The target was a helix-turn-helix domain-containing protein from Clostridium paraputrificum, possibly a single domain of it.

Target sequence: MTQGEKLQKLIEDCFNGDRGECASILGISESTVSRIINGNNKPGRSVIAKIMNYCNENNIDFNKYLSF

Starting 94-residue minibinder: MSEEDEQAREFRERYEQFAENIESFAKMIYEEMPPEEAEEIVRELRELRERFRREARGVNAKDREAMEQFLRYFREKFLELVQRADEIADESDQ

The predicted pose of the binder on its target:
Amino acid sequence: MTQGEKLQKLIEDCFNGDRGECASILGISESTVSRIINGNNKPGRSVIAKIMNYCNENNIDFNKYLSF
Amino acid sequence: MSEEDEQAREFRERYEQFAENIESFAKMIYEEMPPEEAEEIVRELRELRERFRREARGVNAKDREAMEQFLRYFREKFLELVQRADEIADESDQ
């Protein structure tokens, strides 16, 4: 699975498919979410930290949703 | 394939993905941060990866609770280093 596919999977699994809610809860812009899902950008250090922090706080294995 | 064999395959896949993620993050830090800020964190990330590989040999993959505790411990250690890198980068921007 690509980075974008894994982020889309996180959104489906944890945010009921709502990109806006995912962006809001993770603390990143919705445009950043879209660019990563579309394969236009790789997540940088800050975005990775935010995804990992969310996963850890929710007892989720972030390796399921991140592939560098 | 037995249930035990399926669990062992799952652990191996998660093990490999995790080790790859640590190294990939180390490479990202090396590229994104000034060398003097990145060097210690990259060293710690690579030491964590080696410790993870070494200790994984002692984990009974047939014991799901032990496997999950092992992976959780190392995920927490990895996150600590990611957070330190983020804090250092923020300080450099100020």

The site comprised the target's helical stretch from Arg45 to Asn56 and the following residues through Phe68. Initially, binder helix 1 touched target Arg45, Ile48, Phe62, Asn63 and Phe68, while helix 3 lay across target Ala49, Met52 and Asn56. All structures and binding changes were computed, and none was confirmed experimentally. Each round modified the baseline, the best design up to then. Residues belong to the binder unless assigned to the target.

## Round 1: Glu76→Gln

The Glu76→Gln variant was predicted to bind more strongly than the baseline and replaced it. In helix 3, glutamate had only grazed target Asn56, whereas glutamine hydrogen-bonded to it. A neutral amide can both donate and accept hydrogen bonds, which probably suited this asparagine.

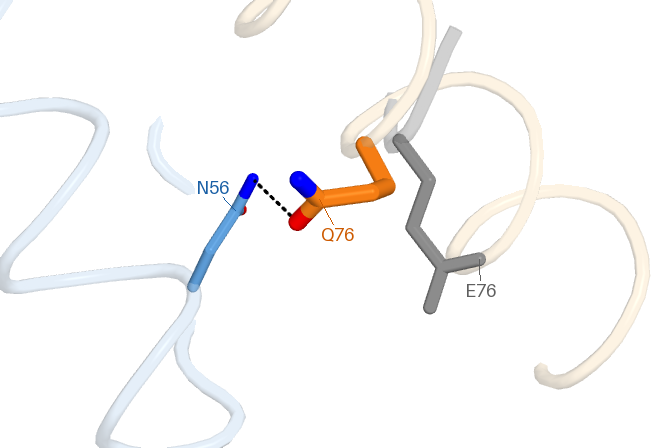
Glu76→Gln beside target Asn56, with the old side chain gray, the new one orange and target residues blue. Only one of the repeated predictions is pictured each time, with dashes for its possible hydrogen bonds; the text goes by what most predictions agree on, which may be fewer bonds.

## Round 2: Leu79→His

Leu79→His caused a large predicted affinity loss and was discarded. Leucine in helix 3 had packed against target Met52, Asn53 and Asn56. Histidine kept these contacts and added hydrogen bonds to the asparagines, but these apparently could not replace leucine's nonpolar fit.

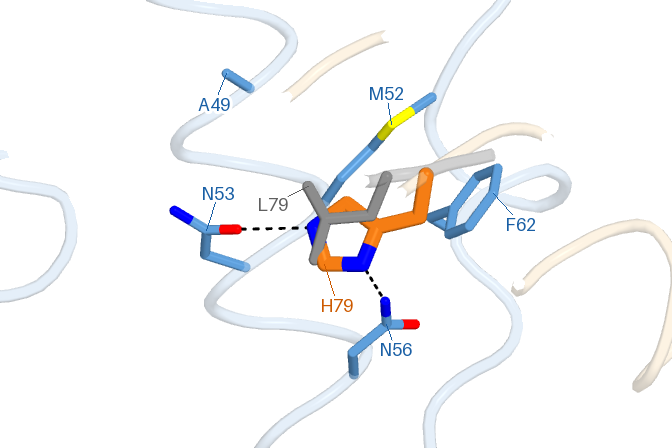
Leu79→His with target Ala49, Met52, Asn53, Asn56 and Phe62.

## Round 3: Asp90→Glu

Asp90→Glu was computed to favor binding and was retained. Neither residue, late in helix 3, made steady target contact, although Phe78 newly reached target Phe68. Glutamate's greater helix propensity may have helped indirectly.

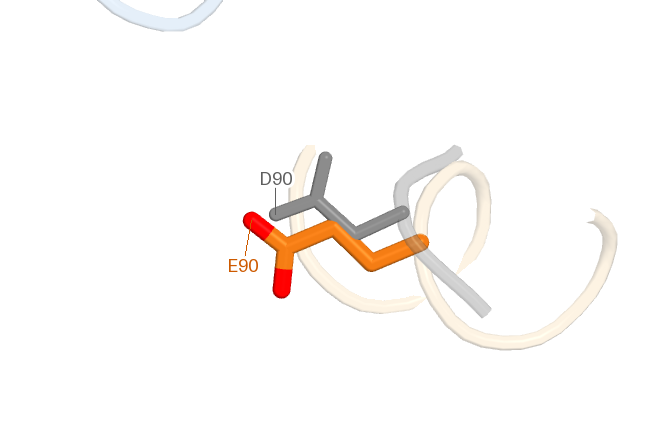
Asp90→Glu, with no target residue near enough to draw.

## Round 4: Val82→Leu

The Val82→Leu variant was expected to bind far less strongly than the baseline and was dropped. Valine in helix 3 had rested against target Ala49 and Met52, but the variant could not be placed reliably on the target. The larger side chain plausibly crowded a snug site.

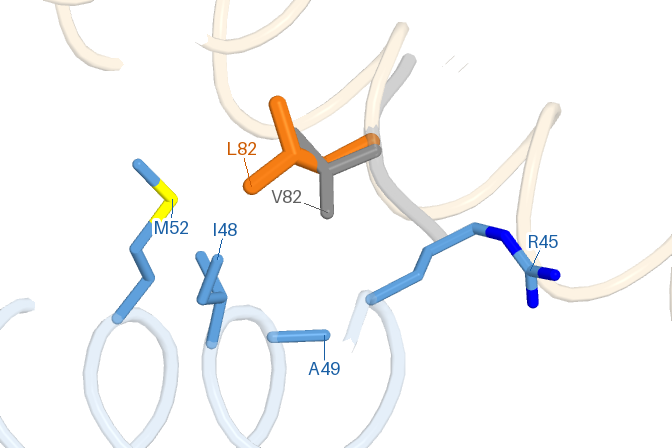
Val82→Leu with target Arg45, Ile48, Ala49 and Met52.

## Round 5: Ser24→Asn

For Ser24→Asn, predicted affinity fell steeply, so serine stayed. Both residues, in helix 1, packed against target Phe68, and asparagine also hydrogen-bonded to its backbone. The backbone of Arg75 lost its hydrogen bond to target Asn56, suggesting that the extra bulk shifted the binder.

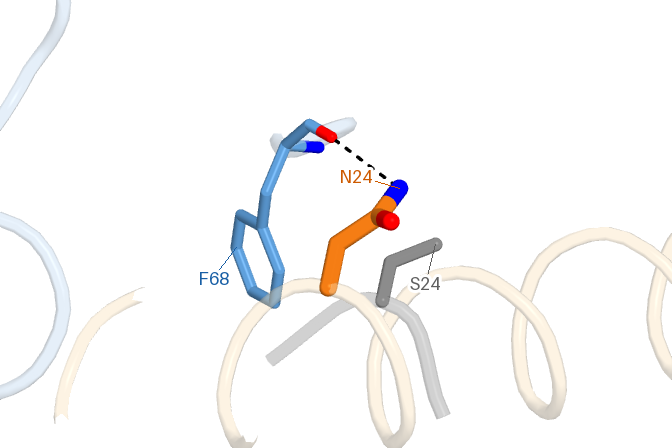
Ser24→Asn beside target Phe68.

## Round 6: Met33→Phe/Gln76→Leu

Met33→Phe/Gln76→Leu was modelled as highly unfavorable for binding and was rejected. In the loop after helix 1, phenylalanine packed against target Arg45, which methionine had only brushed. Leu76 could not form glutamine's hydrogen bond to target Asn56, a possible cause, although the changes were not separated.

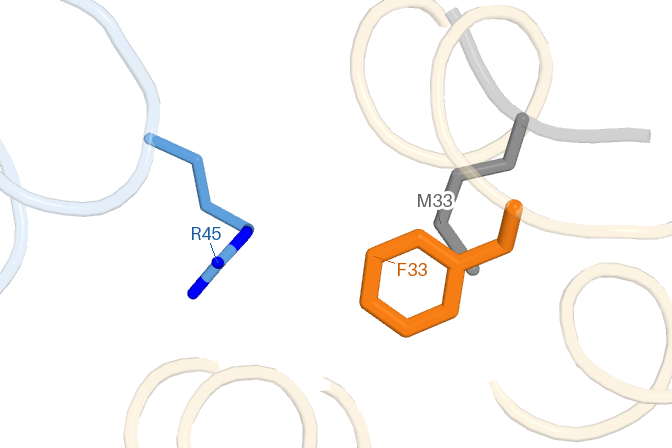
Met33→Phe beside target Arg45.

## Round 7: Arg72→Pro/Asp86→Tyr

The Arg72→Pro/Asp86→Tyr variant was predicted to bind much more weakly than the baseline and was set aside. In helix 3, Arg72 had hydrogen-bonded to target Asn59 and Asp86 had contacted target Ser46. The variant's position was too uncertain to assign contacts. Proline could have disrupted the helix, and tyrosine could have crowded the interface.

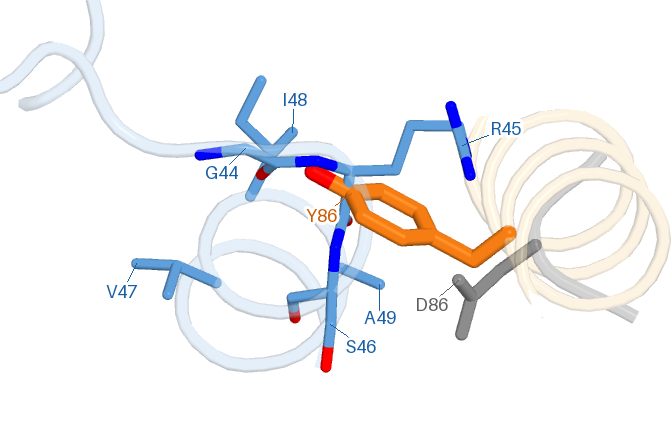
Asp86→Tyr laid onto the earlier design's pose, with target Gly44, Arg45, Ser46, Val47, Ile48 and Ala49.

## Round 8: Leu79→Val

Leu79→Val produced a large computed affinity loss, and leucine remained. Valine still touched target Met52 and Asn56 but exchanged target Asn53 for Phe62, and Phe18 lost contact with that phenylalanine. Together with the histidine result, this suggested that leucine's shape mattered as well as its hydrophobicity.

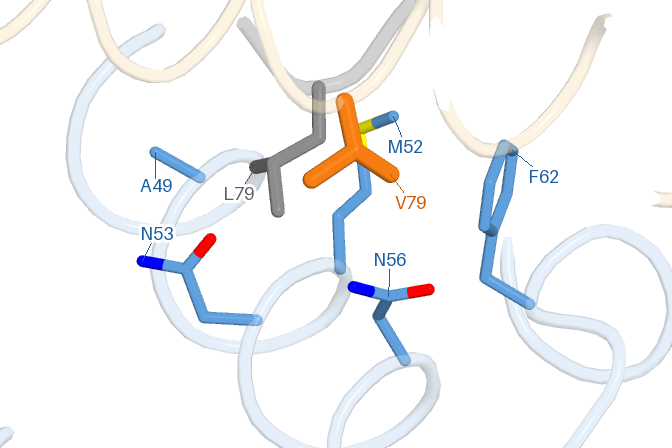
Leu79→Val with target Ala49, Met52, Asn53, Asn56 and Phe62.

## Round 9: Ala38→Ser

Ala38→Ser was predicted to benefit binding and entered the baseline. This helix 2 position had no steady target contact before or after, so the contacts did not explain the result.

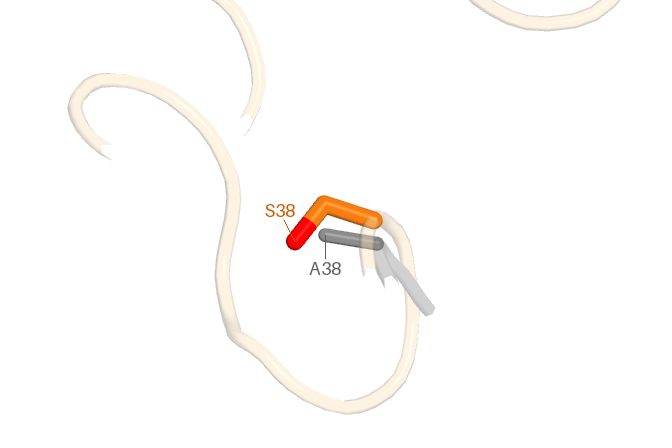
Ala38→Ser, with no target residue close enough to show.

## Round 10: Arg72→Gln/Leu79→Gln

The Arg72→Gln/Leu79→Gln variant was computed to bind far less strongly than the baseline and was discarded. Gln72 lost arginine's marginal contact with target Asn59, while Gln79 kept target Met52 and Asn56 but lost Asn53. The outcome fitted a preference for leucine at position 79 without isolating it.

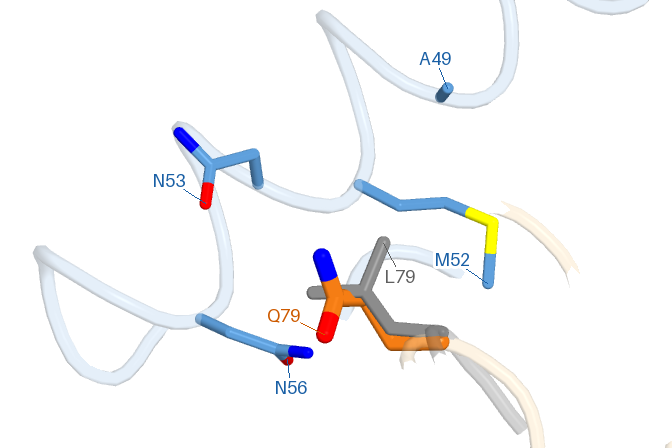
Leu79→Gln with target Ala49, Met52, Asn53 and Asn56.

## Round 11: Gln17→Leu

Gln17→Leu brought a predicted affinity gain and was carried forward. Glutamine in helix 1 had made no lasting target contact, whereas leucine packed against target Asn63. Asn21 also gained a hydrogen bond to the backbone of target Leu66. The nonpolar side chain probably extended the packed surface.

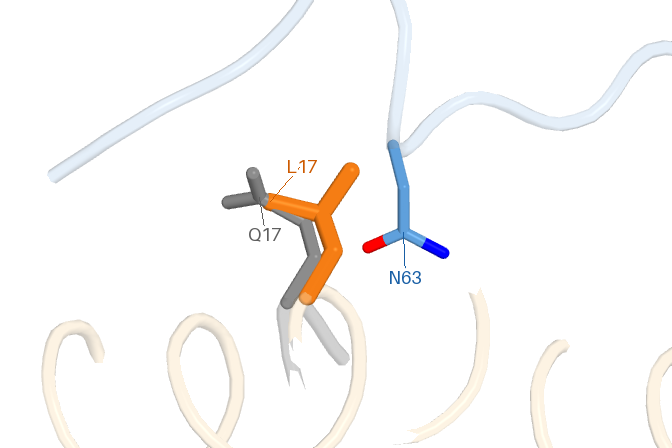
Gln17→Leu beside target Asn63.

## Round 12: Met28→Ile

Met28→Ile was expected to impair binding severely and was not kept. Methionine in helix 1 had touched target Ile48, whereas isoleucine met target Arg45 instead. In helix 3, hydrogen bonds to target Asn56 and Asn59 from Arg75 and Arg72 disappeared. Branching near the backbone may have altered how the binder sat.

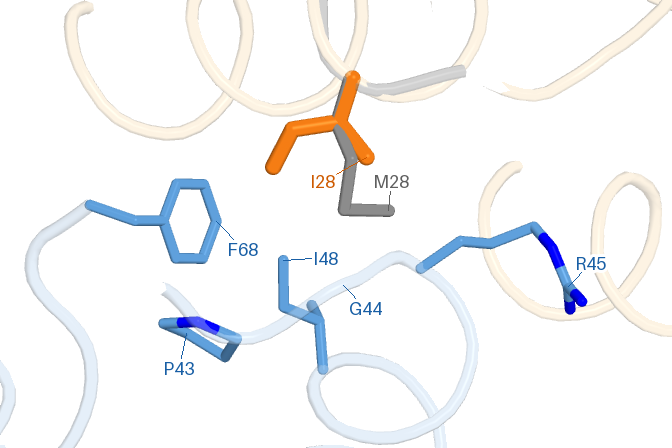
Met28→Ile, with the old binder laid onto the new pose beside target Pro43, Gly44, Arg45, Ile48 and Phe68.

## Round 13: Leu79→His

On the updated baseline, the Leu79→His variant was again predicted to bind far more weakly and was rejected. Histidine kept leucine's packing with target Met52 and Asn53 and hydrogen-bonded to target Asn56 and the Asn53 backbone. As before, polar contacts seemed a poor substitute for leucine's fit.

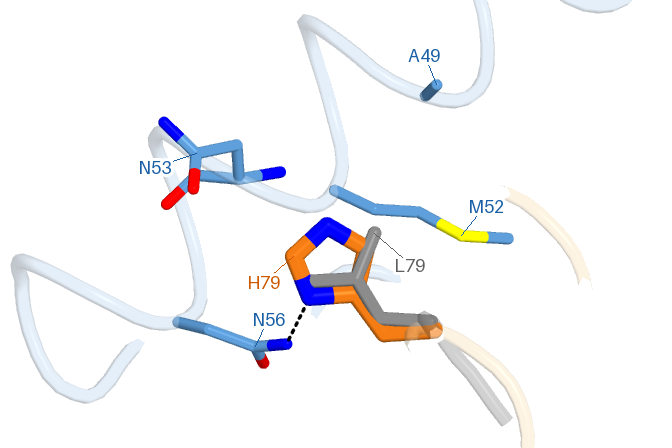
Leu79→His with target Ala49, Met52, Asn53 and Asn56.

## Round 14: Met28→Asn/Met33→Asp

Met28→Asn/Met33→Asp raised the computed affinity and became the baseline. Position 28 traded packing against target Ile48 for a hydrogen bond to the backbone of target Phe68. Position 33 went from packing against target Arg45 to forming a salt bridge with it, and the Ala85 backbone also hydrogen-bonded to that arginine. Both new side chains found complementary partners, but neither could be credited alone.

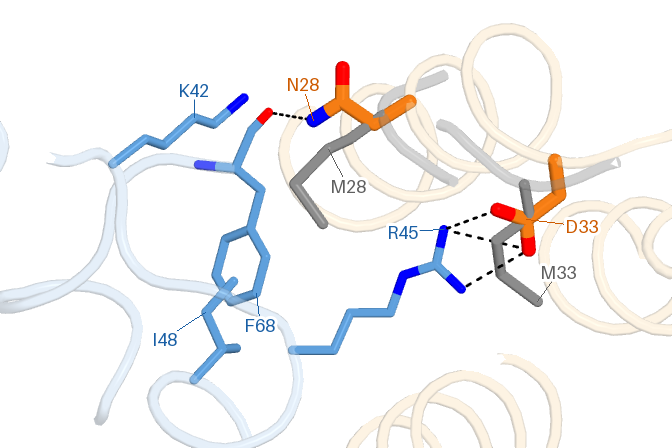
Met28→Asn/Met33→Asp with target Lys42, Arg45, Ile48 and Phe68.

## Round 15: Asn28→Asp

Asn28→Asp was predicted to be roughly neutral for binding, and asparagine was retained. Aspartate gave up the hydrogen bond to the target Phe68 backbone and formed a salt bridge with target Lys42, while Ser24 bonded to that backbone instead. These polar arrangements appeared comparable.

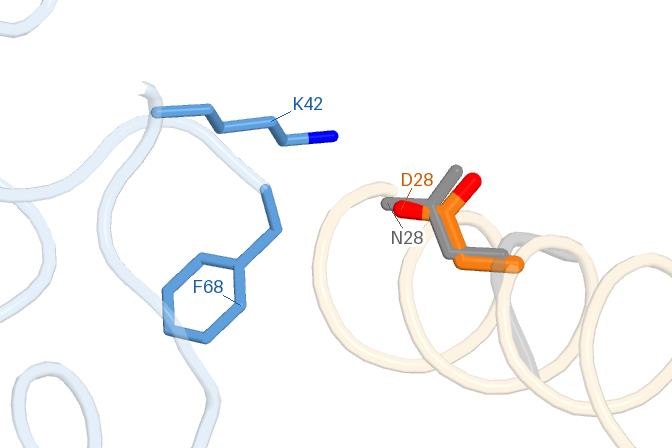
Asn28→Asp with target Lys42 and Phe68.

## Round 16: Gln76→Asp/Asp86→Gly

The Gln76→Asp/Asp86→Gly variant was modelled as binding much less strongly than the baseline and was dropped. The shorter Asp76 lost the hydrogen bond to target Asn56. Asp86 had packed against target Arg45 and Ser46 and hydrogen-bonded to the serine's backbone, whereas glycine only skimmed them. Either loss, or glycine's tendency to loosen helices, could have contributed.

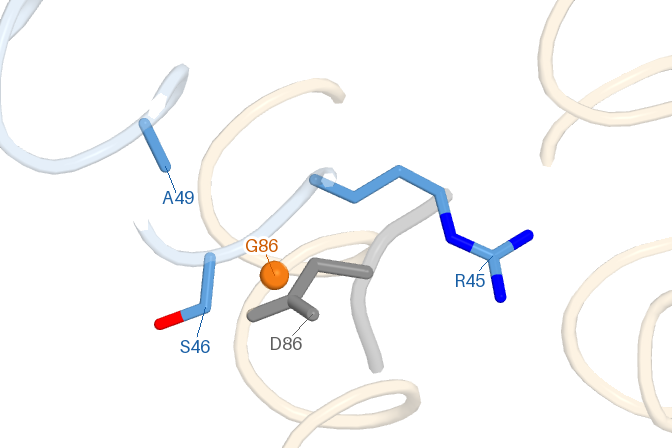
Asp86→Gly with target Arg45, Ser46 and Ala49.

## Final design and target preferences

The best design came from round 14 and carried Gln17→Leu/Met28→Asn/Met33→Asp/Ala38→Ser/Glu76→Gln/Asp90→Glu. It was predicted to bind far more strongly than the starting design, with a confidently modelled interface.

Final sequence: MSEEDEQAREFRERYELFAENIESFAKNIYEEDPPEESEEIVRELRELRERFRREARGVNAKDREAMEQFLRYFRQKFLELVQRADEIAEESDQ

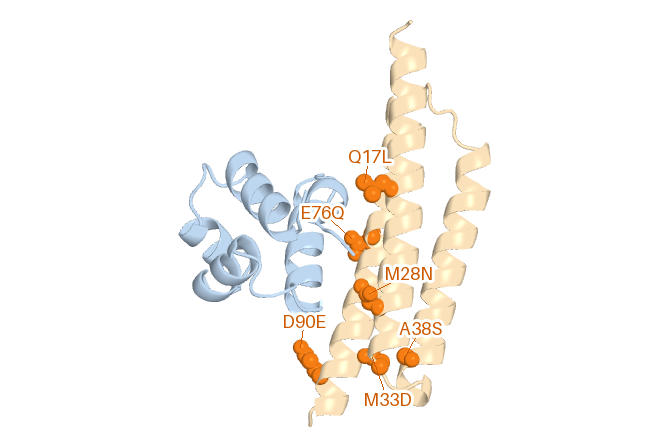
The final complex, with the target pale blue, the binder pale orange and side chains differing from the start as orange spheres.

The predictions favored a closely fitted nonpolar center, with Phe78, Leu79 and Val82 against target Met52. Leucine was preferred at 79 and the smaller valine at 82. Along helix 1, Leu17 and Phe18 covered target Asn63, while a small Ser24 and Phe25 met target Phe68.

Around this center, the models favored matched polar groups: glutamine at 76 for target Asn56, and asparagine or aspartate at 28 for the target Phe68 backbone or Lys42. Glu32, Asp33 and Asp86 surrounded target Arg45 with negative charge, and Arg14 and Arg72 paired with target Asp61 and Asn59, although their individual contributions were not isolated.

The predictions argued against histidine or valine at 79, leucine at 82, asparagine at 24 and isoleucine at 28. Paired changes also counselled against proline or glycine in helix 3 and against removing Gln76. Added hydrogen bonds did not reliably improve predicted binding, particularly where they replaced a well-fitting side chain.